Fitting a nanobody to a Persicobacter DUF1573 protein

The surface this nanobody covers is a run of strands and loops on a DUF1573 domain-containing protein from Persicobacter. Along it, acidic side chains are interspersed with hydrophobic ones.

The target sequence is: MKSAWIIFWMLVFSSAVFAQQHPIVKWENEVVDFGEITEGEEIEVAFAVVNEGGEPLIISKVMSTCGCTIPEWPHDPIYSGEKSKIVVKFNSTGKVGRQNKLIRVVCNVVEGYKVLRLSGQVVPKEMEN

The starting nanobody is: ELQLVESGGGLVQAGGSLTVSCAASGRTISTYDMAWSRQAPGKERELVAGINTQRVINYADTVKGRFTISRDNAKNTLYLQMNSLKPEDTAMYYCAARGGRRGFKLSSYDYWGQGTQVTVSG

All structures and binding changes here are computer predictions, not measurements. Residues are numbered sequentially along each chain, not by an antibody scheme. Each design adds one mutation to the best so far, the incumbent.

In the binder's CDR2 loop, Ile57 has no assignable contacts, because the starting nanobody cannot be placed reliably on the target. Is predicted complex formation favoured or disfavoured by aspartate in place of Ile57? Disfavoured. The placement stays uncertain, so contacts cannot explain the loss, and the start remains the incumbent.

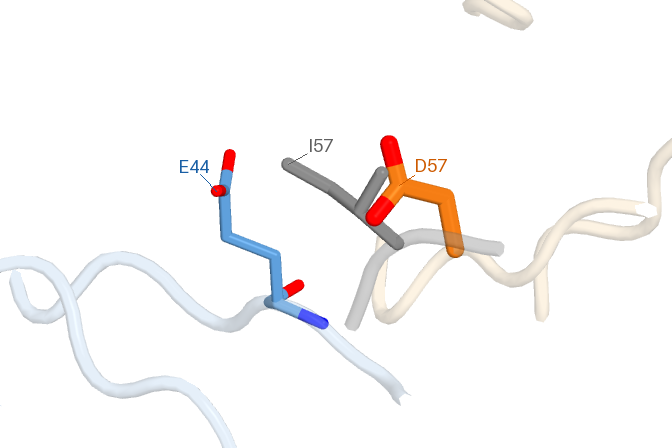
Aspartate in place of Ile57 near target Glu44, with the old side chain gray, the new one orange and the target blue. Each close-up shows one of several predicted models, with close polar atoms joined by dashes; the text goes by what most predictions agree on, which may be fewer bonds.

The partners of neighbouring Val56 are equally unknown. Is the effect of tyrosine in place of Val56 on predicted affinity positive, negative or null? Negative, and valine stays. The large ring may be hard to accommodate, but without a dependable complex that is only a guess.

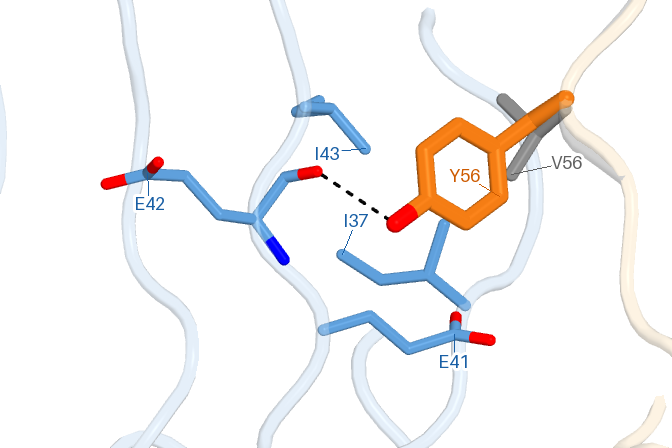
Tyrosine in place of Val56 near target Ile37, Glu41, Glu42 and Ile43, with the old binder laid onto the new pose.

Would leucine in place of Ile57, still without known partners, be expected to raise or lower binding? Raise it, most likely, and this design becomes the incumbent. The binder now has a defined position, with Leu57 resting against target Glu44 and their backbones hydrogen bonded. Leucine stays hydrophobic, unlike aspartate, but branches farther from the backbone than isoleucine, which may ease pairing with the target strand.

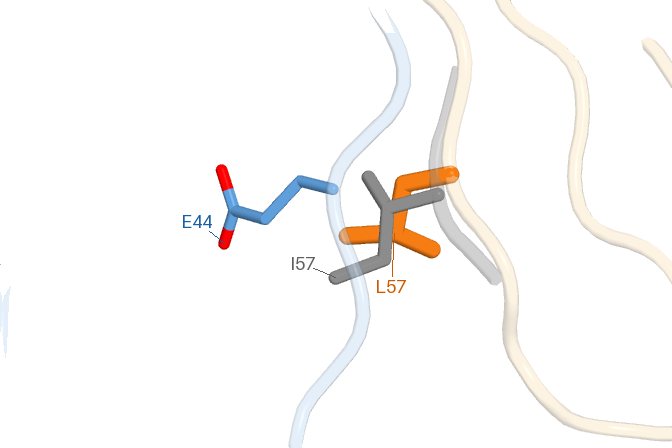
Leucine in place of Ile57 beside target Glu44.

In CDR3, Arg102 makes no consistent contact with the target. Does aspartate in place of Arg102 favour or disfavour the modelled complex? It disfavours it, and the mutation is dropped. The binder loses its defined position, perhaps because the acidic surface repels the added negative charge.

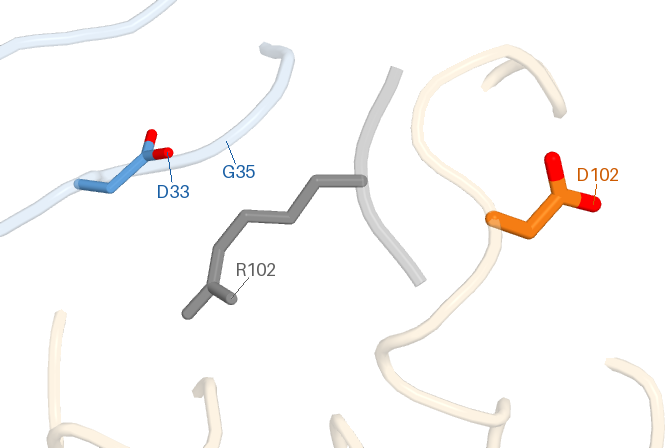
Aspartate in place of Arg102, laid onto the earlier design's pose near target Asp33 and Gly35.

Leu106, also in CDR3, likewise lacks a regular partner. Is the computed effect of isoleucine in place of Leu106 positive, negative or null? Essentially null, so the incumbent stands. Isoleucine finds no partner either, and a swap of similar side chains away from the target probably matters little.

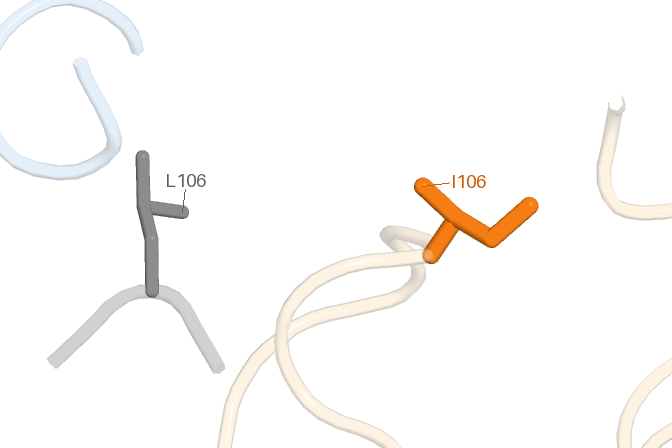
Isoleucine in place of Leu106, with the old binder laid onto the new pose and no target residue close enough to draw.

In the incumbent, Val56 nestles against target Phe34, Ile43 and Val45. Would isoleucine in place of Val56 be expected to raise or lower binding? Lower it, and by a lot, so valine is kept. No reliable placement survives. Since tyrosine also loses here, this hydrophobic patch seems to have little room for anything larger than valine, even by one carbon.

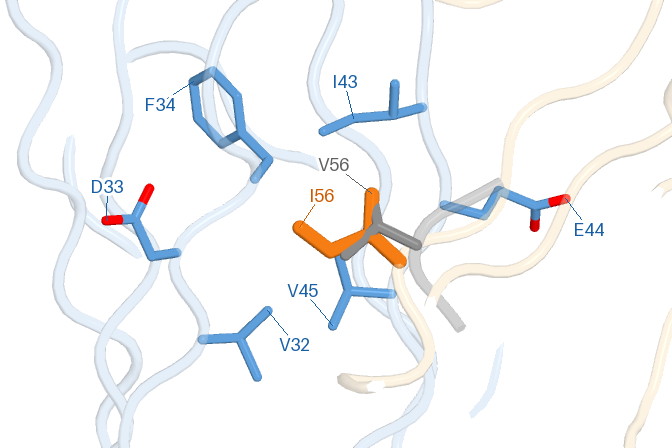
Isoleucine in place of Val56 among target Val32, Asp33, Phe34, Ile43, Glu44 and Val45.

Is predicted complex formation favoured or disfavoured by glycine in place of Arg102, the CDR3 arginine with no lasting partner? Favoured, making this the new incumbent. Glycine has no steady contact of its own in this design, but binder Phe104 now leans on target Ile37. Glycine may let the loop settle differently without adding the negative charge that aspartate brings.

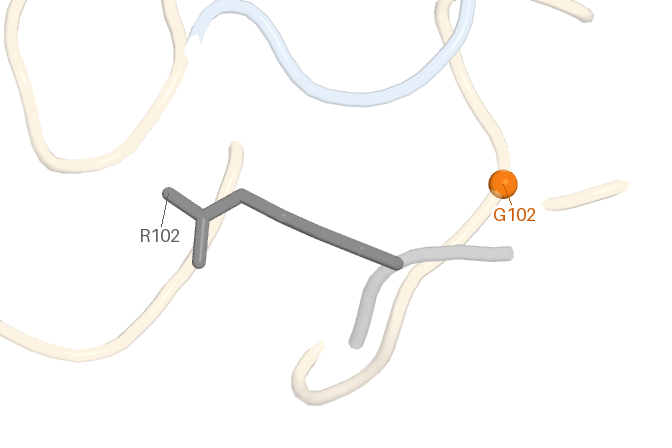
Glycine in place of Arg102, with the old binder laid onto the new pose and no target residue within drawing range.

Back in CDR2, Asn58 hydrogen bonds to target Glu41. Is the effect of tyrosine in place of Asn58 on modelled affinity positive, negative or null? Negative, and the incumbent holds. Tyrosine lies against Glu41 without the hydrogen bond, and its rigid ring apparently fits too poorly to repay that loss.

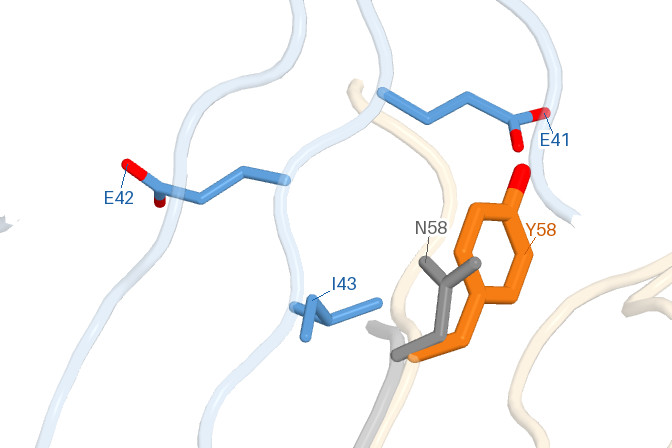
Tyrosine in place of Asn58 beside target Glu41, Glu42 and Ile43.

Gly103 in CDR3 only grazes target Glu36. Would lysine in place of Gly103 be expected to raise or lower binding? Neither; it would likely leave binding about the same, and it is not adopted. Lysine forms a salt bridge with target Glu128, while binder Arg55 gains contacts with target Glu28 and Ala46. However, binder Asn52 and Asn58 lose hydrogen bonds, and Phe104 leaves target Ile37. The gains and losses plausibly cancel, so a new salt bridge should be weighed against the rest of the interface.

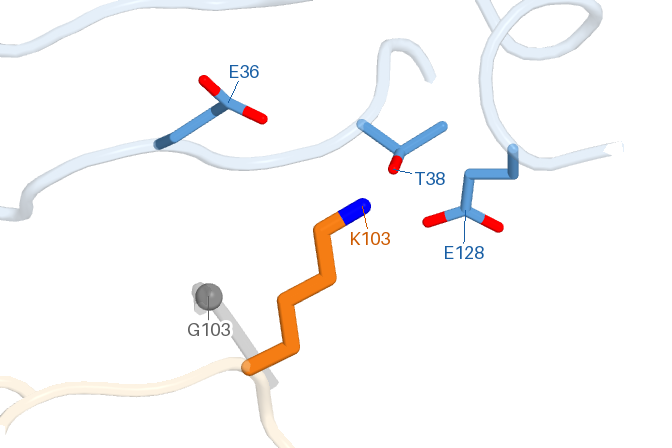
Lysine in place of Gly103 with target Glu36, Thr38 and Glu128.

Gln54 in CDR2 sits against target Val32 and hydrogen bonds to the backbone of Asp33. Is the modelled complex favoured or disfavoured by glutamate in place of Gln54? Disfavoured, so glutamine stays. Glutamate keeps a bond to that backbone but loses the Val32 contact, and several other contacts rearrange. The two side chains are nearly the same shape, so the likely cost is a negative charge beside the target's aspartate.

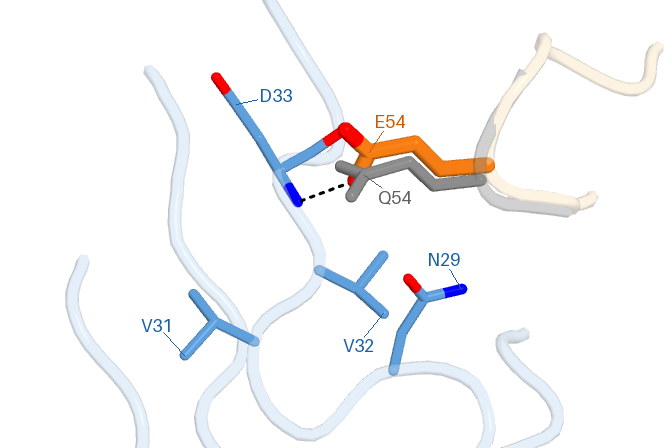
Glutamate in place of Gln54 near target Asn29, Val31, Val32 and Asp33.

Lys105 in CDR3 just brushes target Thr38. Is the effect of leucine in place of Lys105 on predicted affinity positive, negative or null? Strongly negative, and the mutation is discarded. The nanobody can no longer be placed with confidence. So light a contact does not explain so large a drop, though lysine may contribute longer-range attraction to the acidic target.

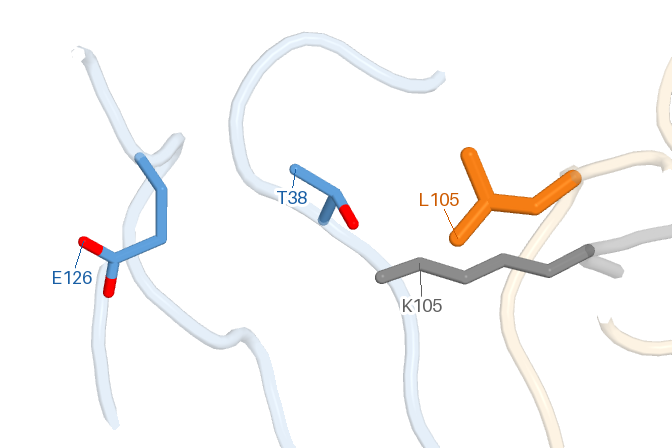
Leucine in place of Lys105 with target Thr38 and Glu126.

Arg55 in CDR2 forms a salt bridge with target Glu28. Would methionine in place of Arg55 be expected to raise or lower binding? Lower it, most likely, and arginine remains. Methionine merely skims target Glu44, Val45 and Ala46. It is long and flexible but uncharged, which points to the missing salt bridge as the cause.

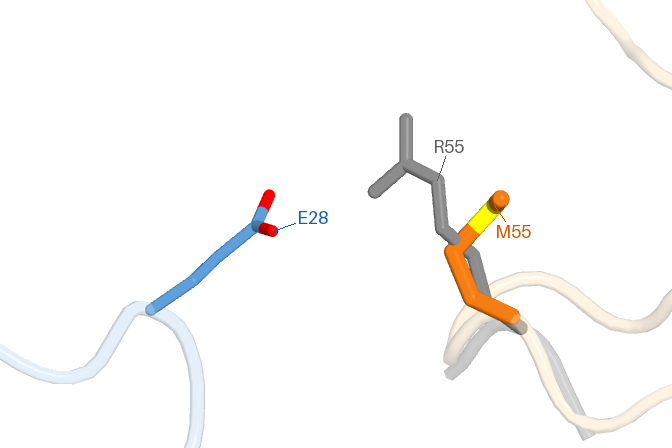
Methionine in place of Arg55 near target Glu28.

The binder's Gly103 still has only a glancing contact with target Glu36. Is predicted complex formation favoured or disfavoured by serine in place of Gly103? Strongly favoured, and this design takes over as incumbent. Serine presses against Glu36, binder Gln54 gains a hydrogen bond to target Asn29, and binder Arg101 gains one to the backbone of target Asp33. A small side chain may steady the loop without displacing other contacts as lysine appears to.

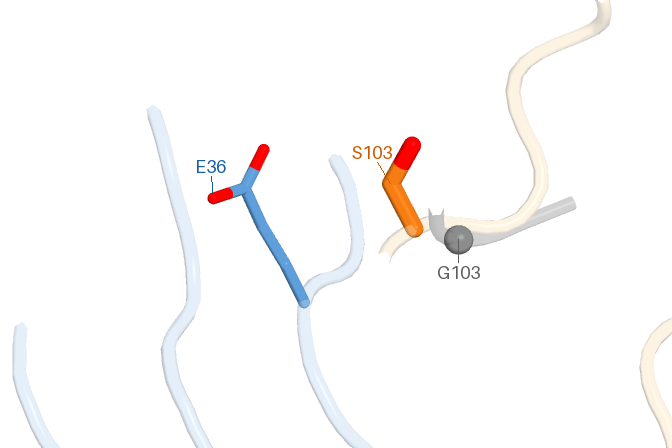
Serine in place of Gly103 beside target Glu36.

The binder's Asn58 now touches target Ile43 as well as hydrogen bonding to Glu41. Is the effect of leucine in place of Asn58 on computed affinity positive, negative or null? Positive, and the mutation is carried forward. Leucine gives up the hydrogen bond but fits against both residues, while binder Arg55 adds packing and a backbone hydrogen bond with target Ala46. Leucine probably suits Ile43 better than either polar asparagine or bulky tyrosine does.

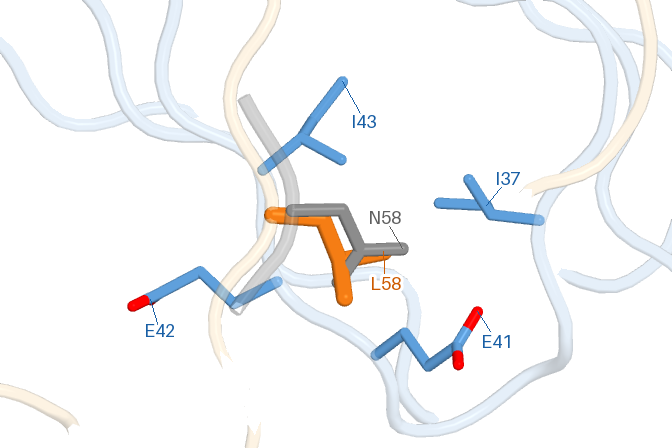
Leucine in place of Asn58 among target Ile37, Glu41, Glu42 and Ile43.

Arg101 in CDR3 lies across target Asp33 and Gly35, holding Asp33 by both a salt bridge and a hydrogen bond to its backbone. Would serine in place of Arg101 be expected to raise or lower binding? Lower it sharply, so arginine is retained. Serine keeps none of these contacts, and binder Gln54 loses its hold on target Asn29 and Val31. The arginine seems to anchor CDR3 and help seat CDR2 as well.

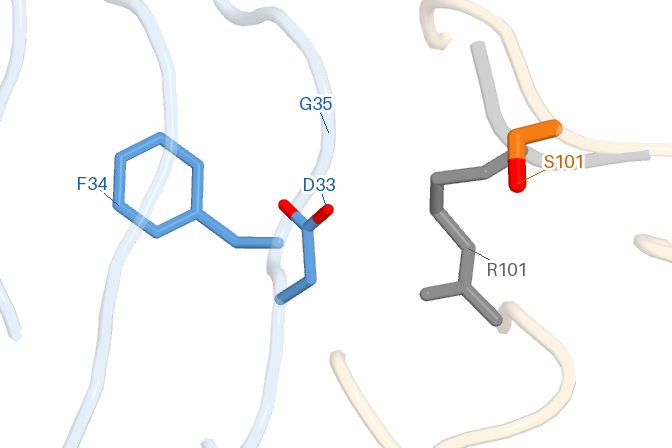
Serine in place of Arg101 near target Asp33, Phe34 and Gly35.

The best design in the series has leucine in place of both Ile57 and Asn58, glycine in place of Arg102 and serine in place of Gly103. Its predicted binding is far better than the start's, and its interface is modelled with confidence.

Its sequence is: ELQLVESGGGLVQAGGSLTVSCAASGRTISTYDMAWSRQAPGKERELVAGINTQRVLLYADTVKGRFTISRDNAKNTLYLQMNSLKPEDTAMYYCAARGGRGSFKLSSYDYWGQGTQVTVSG

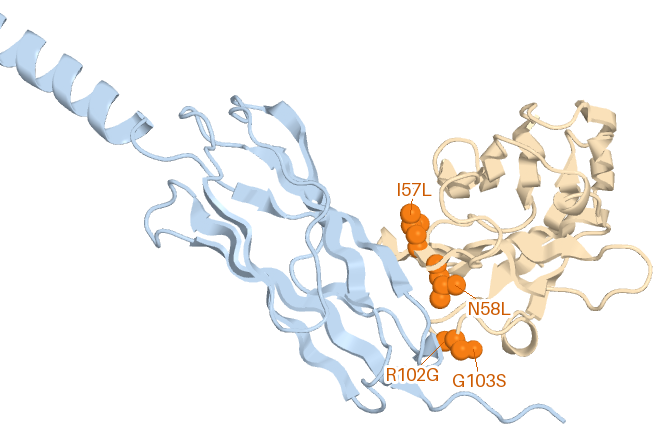
The whole final complex, with the target pale blue, the binder pale orange and the side chains that differ from the start as orange spheres.

Against this target, the predictions favour a CDR2 that pairs with a target strand, joining the backbones of binder Arg55 and Leu57 to those of target Ala46 and Glu44. Hydrophobic shape matters along this stretch. The preferred binder residues are valine at 56, against target Phe34, Ile43 and Val45, and leucine at 57 and 58. Neutral Gln54 adds hydrogen bonds to target Asn29 and the nearby backbone.

Around that core, the predictions favour positive charge. Binder Arg55 meets target Glu28, and binder Arg101 meets target Asp33. Framework Lys64, which no design alters, pairs with target Glu42, and binder Lys105 is worth keeping despite its scant contact. CDR3 does best with glycine at 102 and serine at 103, which in the final model engage target Glu36 while binder Phe104 rests on target Ile37. The changes to avoid in the binder are acidic residues at 54, 57 or 102, larger side chains at 56, tyrosine at 58, and loss of the basic residues at 55, 101 or 105.